Designing a Nanobody Against a YlxR Domain-Containing Protein

Target, a YlxR domain-containing protein from Bacillota (possibly a single domain of it): MKKIPMRMCVVTRERYPKMELLRIVKTSDGIVVDKTGKVNGHGCYIKRDIEVLNKARKNKILNRIFECDIDESIYEEIEKNID

Starting nanobody: EVQLLESGGGLVQPGGSLRLSCAASGFTSRFDFLYWVRQAPGKGPEWVSTISRRGKMIYYADSVKGRFTISRDNSKNTLYLQMNSLRAEDTAVYYCAKFDGLGGVYAIYYRGQGTLVTVSS

A model of the two together, with the target as the first chain:
Amino acid sequence: MKKIPMRMCVVTRERYPKMELLRIVKTSDGIVVDKTGKVNGHGCYIKRDIEVLNKARKNKILNRIFECDIDESIYEEIEKNID
Amino acid sequence: EVQLLESGGGLVQPGGSLRLSCAASGFTSRFDFLYWVRQAPGKGPEWVSTISRRGKMIYYADSVKGRFTISRDNSKNTLYLQMNSLRAEDTAVYYCAKFDGLGGVYAIYYRGQGTLVTVSS
Repeated sequence: MKKIPMRMCVVTRERYPKMELLRIVKTSDGIVVDKTGKVNGHGCYIKRDIEVLNKARKNKILNRIFECDIDESIYEEIEKNID
Repeated sequence: EVQLLESGGGLVQPGGSLRLSCAASGFTSRFDFLYWVRQAPGKGPEWVSTISRRGKMIYYADSVKGRFTISRDNSKNTLYLQMNSLRAEDTAVYYCAKFDGLGGVYAIYYRGQGTLVTVSS
């Protein structure tokens, strides 16, 4: 079998199959949720889970990773793309 | 602790249908993606399909899109694979599977003993 791609969730710090994760990318035009895997830029992964999203928001994890403020609209977009 | 038990395999003619079941226990299903993986004789394992806990995210390998349907019933802790328009190349042992990322740096992989599907004239 081809290896299942594994990535680390920046919130849990554990590795999961890539399809269980949502990629978030800082581009020159801002931070976007990458639904295709093809967005150019520095990216990170979070588990597609509401408790993980809430922890990321509370602890400002994305702010630290991207070194900028995270607009609330980004968190709303992430919420639409988790289970 | 985690137990996965596949059933529903058998011998079927090309173009036929089968529905596989997987009884799951021993983990919190509320957050778990579940997987179907198959292994044909003499070949390595091949990913088939994946479903999220609430069923909002469903994925298929290109080789089965349009023919197979994954579903789950969380009240029964059961995963299903409806297989239609079966072909000889679908002949394999089918496993349901789960990955557990809580094992530190590495994901822990669970699967059952499998159920054999044979598609033959």

The site spanned helix, strand and loop residues. At the start, the binder's CDR2 gathered around the target's C-terminal Asp83, while binder Phe33 and Tyr35 in CDR1 met target Glu20. Binder Trp47, Thr50 and Tyr59 covered the neighboring helix residue, Met19, and CDR3 rested against target Ile4, Met6 and Pro17.

All structures and binding effects described here were inferred by computation, not observed. Residues are numbered sequentially along each chain, not by an antibody scheme. Each mutant was compared with the reference, meaning the best design up to that point.

1. S52Y/K56H was disfavored by the calculation. Binder Ser52 had hydrogen-bonded to target Asp83, and binder Lys56 had lain against the same residue. The mutant could not be placed reliably, so its contacts were unknown. A tyrosine may have been too bulky for the serine's position, but the effects of the mutations were not separated.

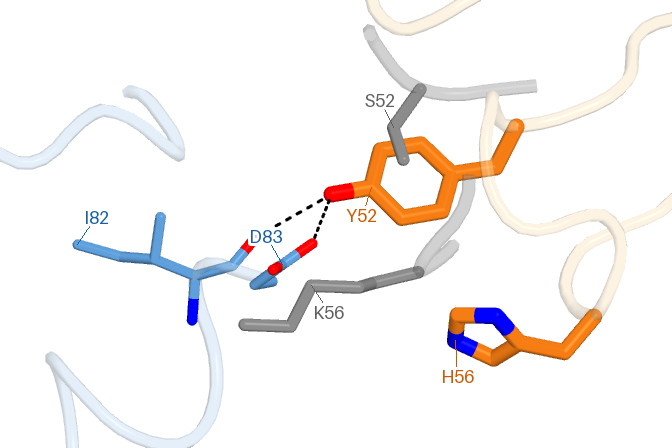
S52Y/K56H near target Ile82 and Asp83, with old side chains in gray, new ones in orange and target residues in blue. These views use one predicted model apiece and draw its polar contacts as dashes; only those that persist from model to model count as bonds in the text.

2. A107R was superior by the score and became the reference. In CDR3, Ala107 had touched target Met6. The arginine formed a salt bridge with target Glu14 and both packed against and hydrogen-bonded to target Tyr16. Its length and positive charge probably let it use strand residues that a methyl group could not reach.

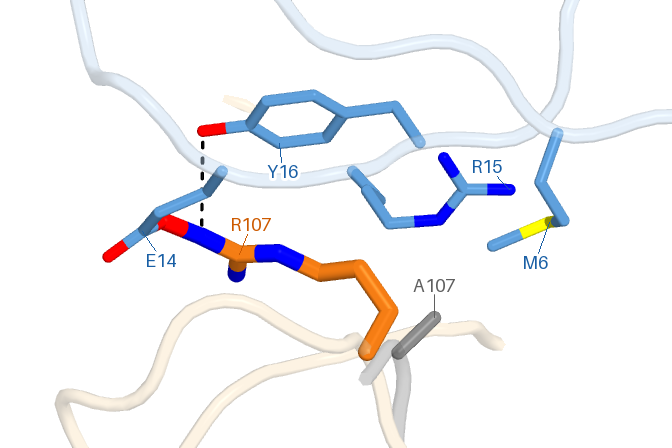
A107R with target Met6, Glu14, Arg15 and Tyr16.

3. The calculation disfavored F33S. Serine still touched target Glu20, as phenylalanine had, but binder Tyr35 lost its packing against that glutamate. A new salt bridge between binder Arg53 and target Asp49 did not compensate. The large ring probably filled space and supported its neighbors in a way serine could not.

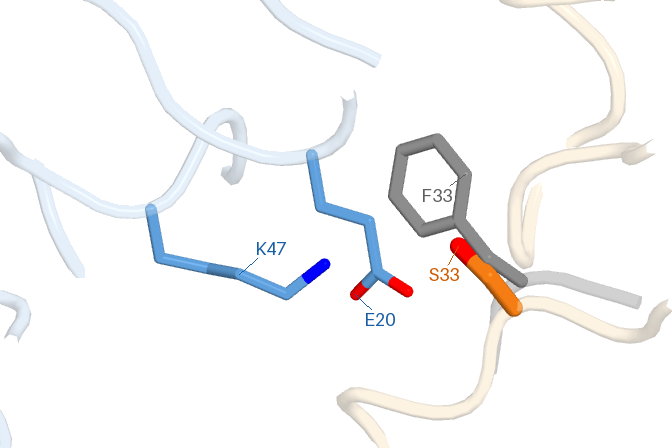
F33S with target Glu20 and Lys47.

4. F33I/Y59L was far inferior by the score. Binder Phe33 and Tyr59 had covered target Glu20 and Met19, respectively, and the mutant gave no dependable model of the complex. Branched aliphatic side chains may have been poor substitutes for flat rings on this helix, although neither mutation could be blamed alone.

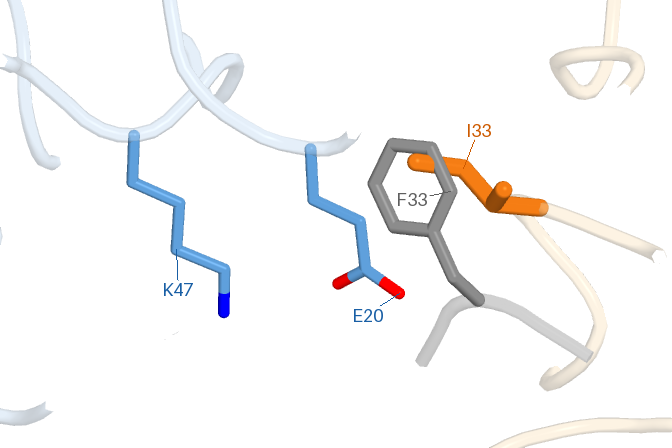
F33I with target Glu20 and Lys47.

5. F33R/R107I was strongly disfavored by the calculation. It removed the binder's ring beside target Glu20 and the arginine that had engaged target Glu14 and Tyr16. No trustworthy arrangement emerged to show what replaced them. Isoleucine could not have kept those polar bonds, and offering Glu20 an opposite charge did not rescue the pair.

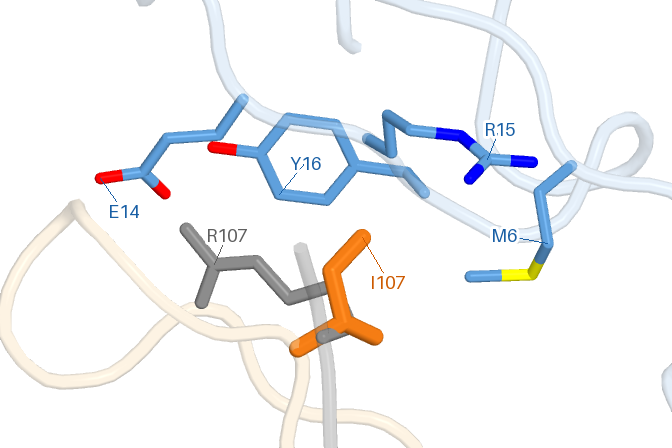
R107I with target Met6, Glu14, Arg15 and Tyr16.

6. F31D/L102G was far superior by the score, and both mutations were carried forward. Binder Phe31 had leaned on target Lys47 and Asp49. Aspartate kept the Lys47 contact and added a salt bridge to it, despite approaching the like-charged target Glu20. Binder position 102 made no lasting contact as either leucine or glycine. Elsewhere, binder Lys56 and Arg107 gained hydrogen bonds to the target backbone at Lys80 and Arg15, respectively. Charge pairing was a plausible cause, but a more flexible CDR3 might also have contributed.

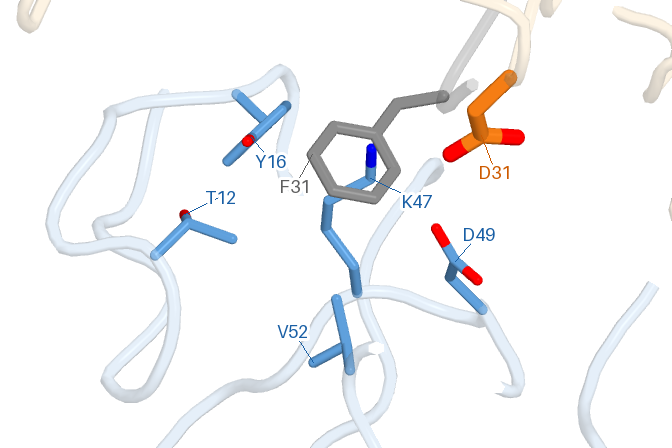
F31D with target Thr12, Tyr16, Lys47, Asp49 and Val52.

7. By the score, R53N/M57D was inferior. Binder Arg53 had bonded through its backbone to target Asp83, which the asparagine only grazed. At binder position 57, methionine's packing against target Arg48 and Asp83 gave way to a salt bridge with Arg48. The salt bridge from binder Arg30 to target Asp49 also vanished. The new charge pair apparently did not repay these losses near the acidic C-terminus.

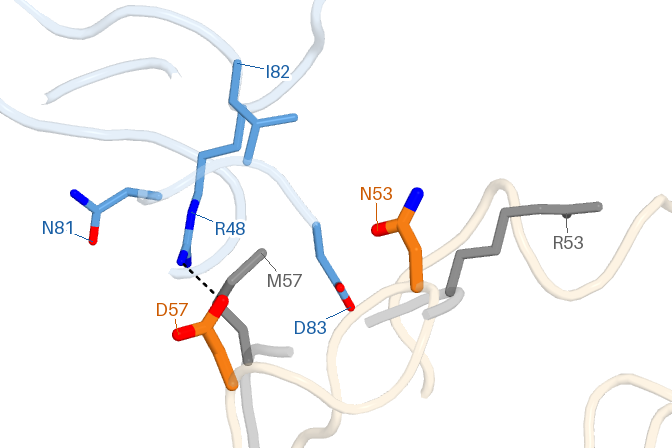
R53N/M57D with target Arg48, Asn81, Ile82 and Asp83.

8. The calculation favored S29F/M57F, which became the reference. Binder Met57 had contacted target Arg48 and Asp83, and phenylalanine extended the contact across Asn81 and Ile82. Binder Phe33 and Arg53 also gained contacts with target Arg48. Binder Ser29 had only brushed target Lys47, and its replacement found no stable partner. Broader packing at position 57 was therefore a plausible explanation, though that mutation was not tested alone.

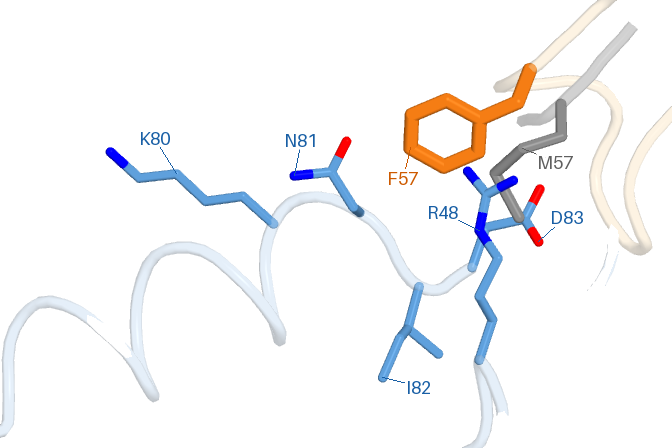
M57F with target Arg48 and Lys80 through Asp83.

9. G101P proved inferior by the score. The backbone hydrogen bond from this position to target Lys47 survived. Farther along CDR3, however, Val105 lost its backbone pairing with target Arg15, and binder Tyr106 no longer lay against that residue. Proline restricts backbone angles that glycine allows, so it probably reshaped the loop.

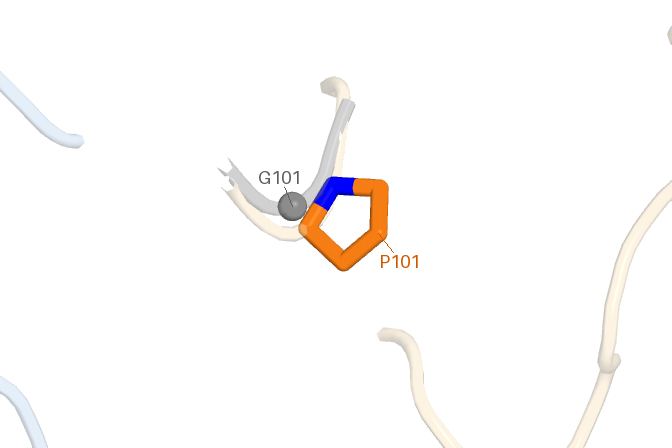
G101P, with no target residue near enough to be drawn.

10. T50M/R53Q was heavily disfavored by the calculation. Methionine touched target Met19 as threonine had, but binder Trp47 lost its contact there, which suggested crowding. Glutamine kept the backbone bond to target Asp83 while giving up the arginine's packing on it and its hydrogen bond to the backbone of target Arg48. Either mutation could have been responsible.

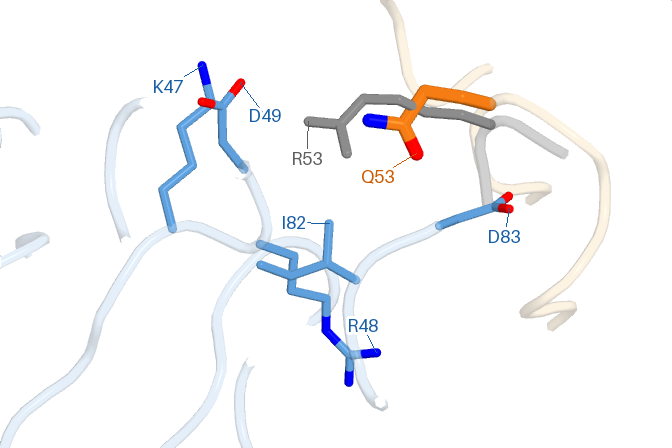
R53Q with target Lys47, Arg48, Asp49, Ile82 and Asp83.

11. G104E/V105I was inferior by the score. Binder Gly104 had lightly touched target Glu14, and binder Val105 had paired backbone to backbone with target Arg15. Neither new residue held a steady contact, and binder Tyr106 and Arg107 lost interactions along the same strand. Repulsion from Glu14 or reduced loop freedom may have shifted CDR3.

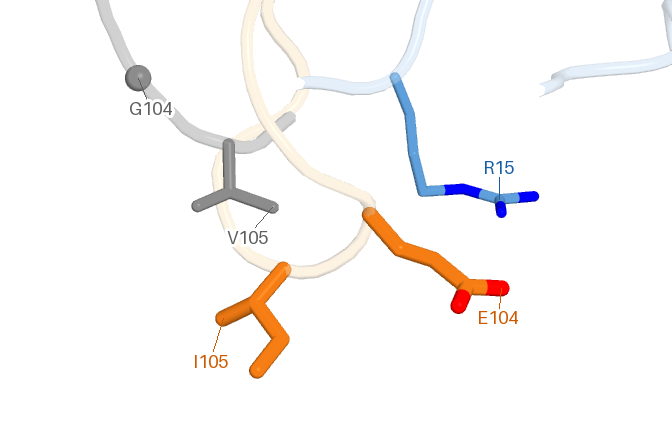
G104E/V105I near target Arg15, with the old binder superimposed on the new pose.

12. The calculation strongly disfavored F57Q/G103Y. Glutamine retained the contact with target Arg48 but not the ring's coverage of target Asn81 through Asp83. Binder Gly103 had made a backbone hydrogen bond to target Glu14, whereas tyrosine made no persistent contact. Both CDR2 and CDR3 thus lost interactions, which may explain the size of the drop.

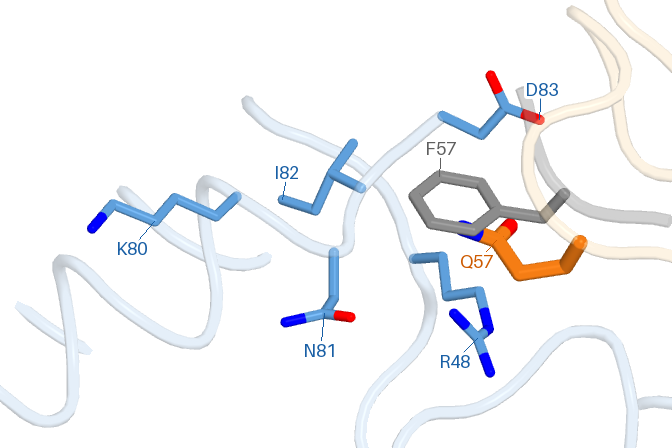
F57Q with target Arg48 and Lys80 through Asp83.

13. F33Y/R53P came out inferior by the score. Tyrosine stayed against target Glu20 but lacked phenylalanine's contact with target Arg48. Proline still touched target Asp83, yet the hydrogen bonds from binder position 53 to Asp83 and the Arg48 backbone were gone. Proline has neither a backbone NH nor a side-chain donor, making it the likelier cause.

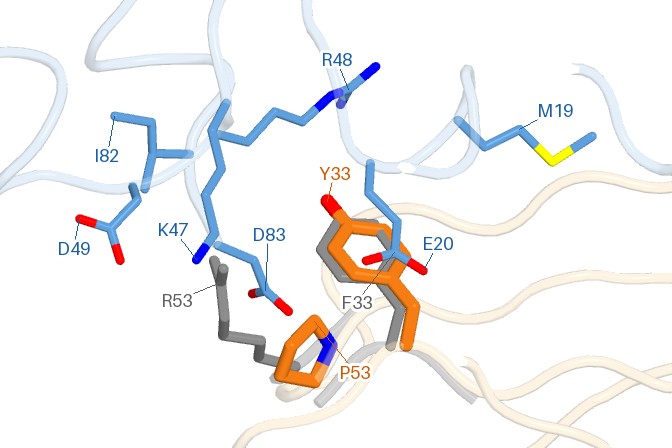
F33Y/R53P with target residues including Glu20, Arg48 and Asp83.

14. Y35R/Y59T was far inferior by the score. Binder Tyr35 had packed against target Ile4 and Pro17 and hydrogen-bonded to Glu20. Binder Tyr59 had covered target Met19 and hydrogen-bonded to Arg48. The mutant's placement was too uncertain to read, but removing rings that combined nonpolar packing with a polar tip was probably costly.

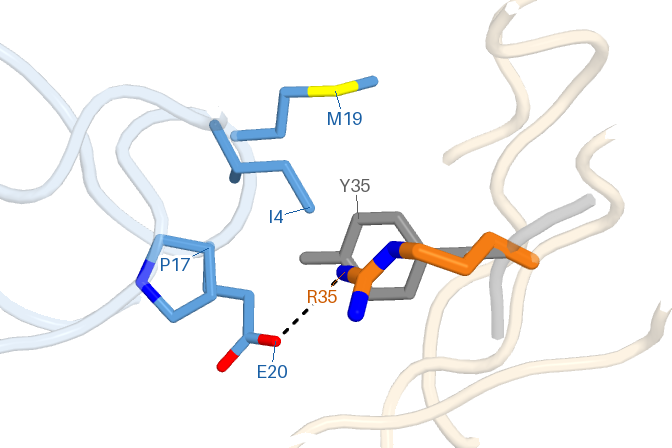
Y35R with target Ile4, Pro17, Met19 and Glu20.

15. Y35H/G103K was about level with the reference by the score and was not kept. Histidine preserved tyrosine's contact with target Pro17 and its hydrogen bond to Glu20. Lysine lay against target Glu14 in place of glycine's backbone bond, and binder Arg107 lost its salt bridge there. Backbone pairing with target Arg15 moved from binder Val105 to Gly102, while binder Arg53 gained a salt bridge to target Asp49. These exchanges seemed to cancel.

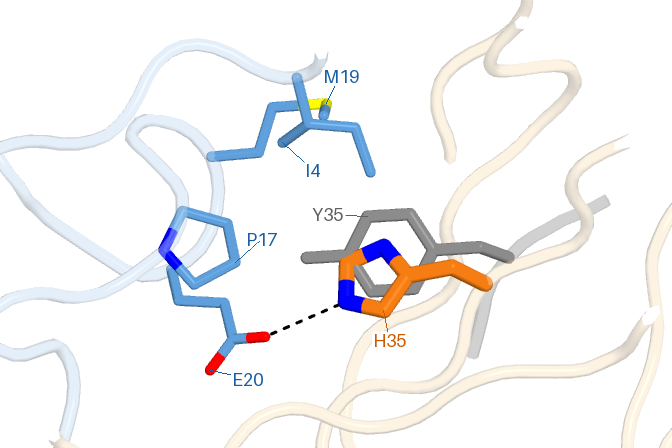
Y35H with target Ile4, Pro17, Met19 and Glu20.

16. The calculation neither favored nor disfavored K56S, so the reference stood. Serine lost lysine's hydrogen bond to the backbone of target Lys80 but added one to target Asp83, keeping the existing backbone bond and packing there. A long, positive side chain appeared unnecessary at this position.

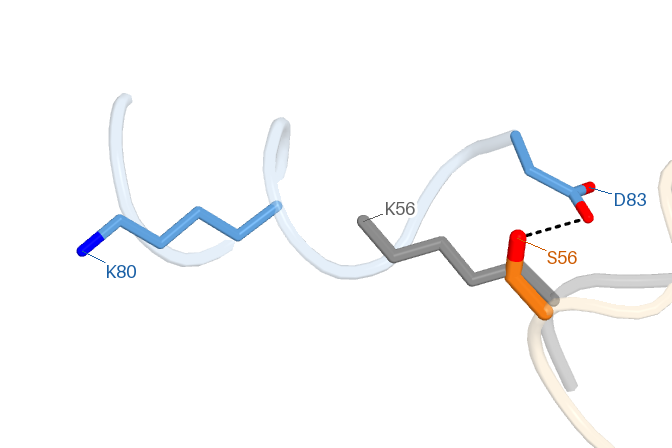
K56S with target Lys80 and Asp83.

17. F33L/F99W was strongly disfavored by the calculation. Leucine kept the contact with target Glu20 but lost Arg48. At binder position 99, the larger ring touched target Met6 and Pro17 instead of Ile4 and Pro17. In CDR2, Arg53 let go of target Asp83 and Phe57 of target Arg48, suggesting that a change in fit had spread across the interface.

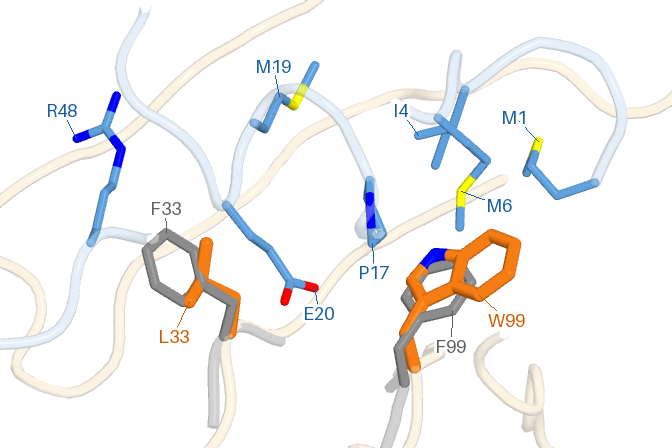
F33L/F99W with target residues including Ile4, Met6, Pro17, Glu20 and Arg48.

18. F33Y/F57M roughly tied with the reference by the score and was not adopted. Tyrosine again touched target Glu20 without Arg48. Methionine kept the ring's contacts except target Ile82, and binder Val105 gained packing against target Arg15. Barring compensation between the mutations, both seemed tolerated, which cautioned against crediting Phe57 alone for the earlier S29F/M57F gain.

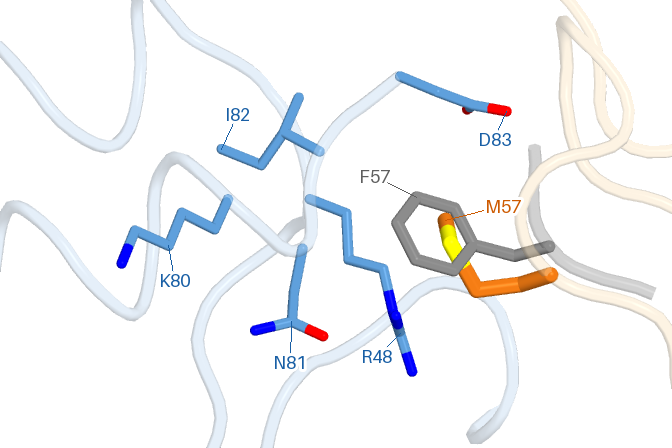
F57M with target Arg48 and Lys80 through Asp83.

The best design overall was mutant 8, which carried S29F/F31D/M57F/L102G/A107R. It was far superior to the start by the score, and its interface was predicted with confidence.

Final sequence: EVQLLESGGGLVQPGGSLRLSCAASGFTFRDDFLYWVRQAPGKGPEWVSTISRRGKFIYYADSVKGRFTISRDNSKNTLYLQMNSLRAEDTAVYYCAKFDGGGGVYRIYYRGQGTLVTVSS

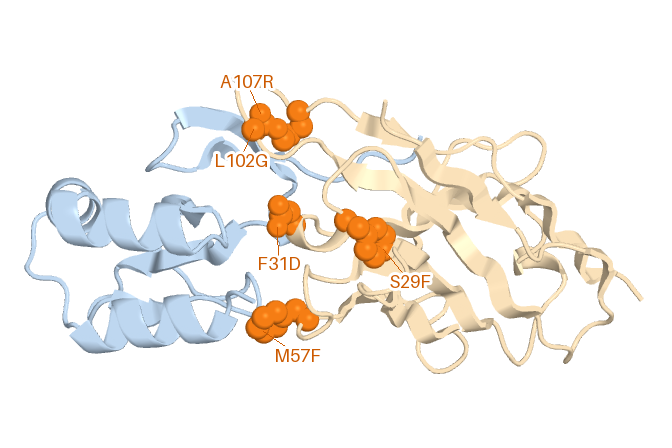
The whole final complex, with the target in pale blue, the binder in pale orange and side chains that differ from the start as orange spheres.

The predictions favored a binder with aromatic side chains around the target's Ile4, Pro17, Met19 and Glu20, supplied by Phe33, Tyr35, Trp47, Tyr59 and Phe99. Every mutant without a ring at binder position 33 fared worse. Tyrosine there, and a hydrogen-bonding histidine at 35, were each tolerated alongside another mutation.

Around this core, the predictions favored complementary charges: arginine at binder position 107 for target Glu14 and Tyr16 and, less certainly, aspartate at 31 for target Lys47. In CDR2, they favored hydrogen bonds to target Asp83 from Ser52 and the backbone of residues 53 to 56, with arginine kept at 53 and phenylalanine or methionine at 57. Binder position 56 accepted either lysine or serine. In CDR3, they favored a glycine-rich loop able to pair with the backbone of target Arg15.

The clearest things to avoid, by these predictions, were serine at binder position 33 and proline at 101. Paired mutations also cast doubt on extra bulk at 50, 52 or 99, proline at 53, polar residues at 57, loss of the ring at 35 or 59, and an acid at 104.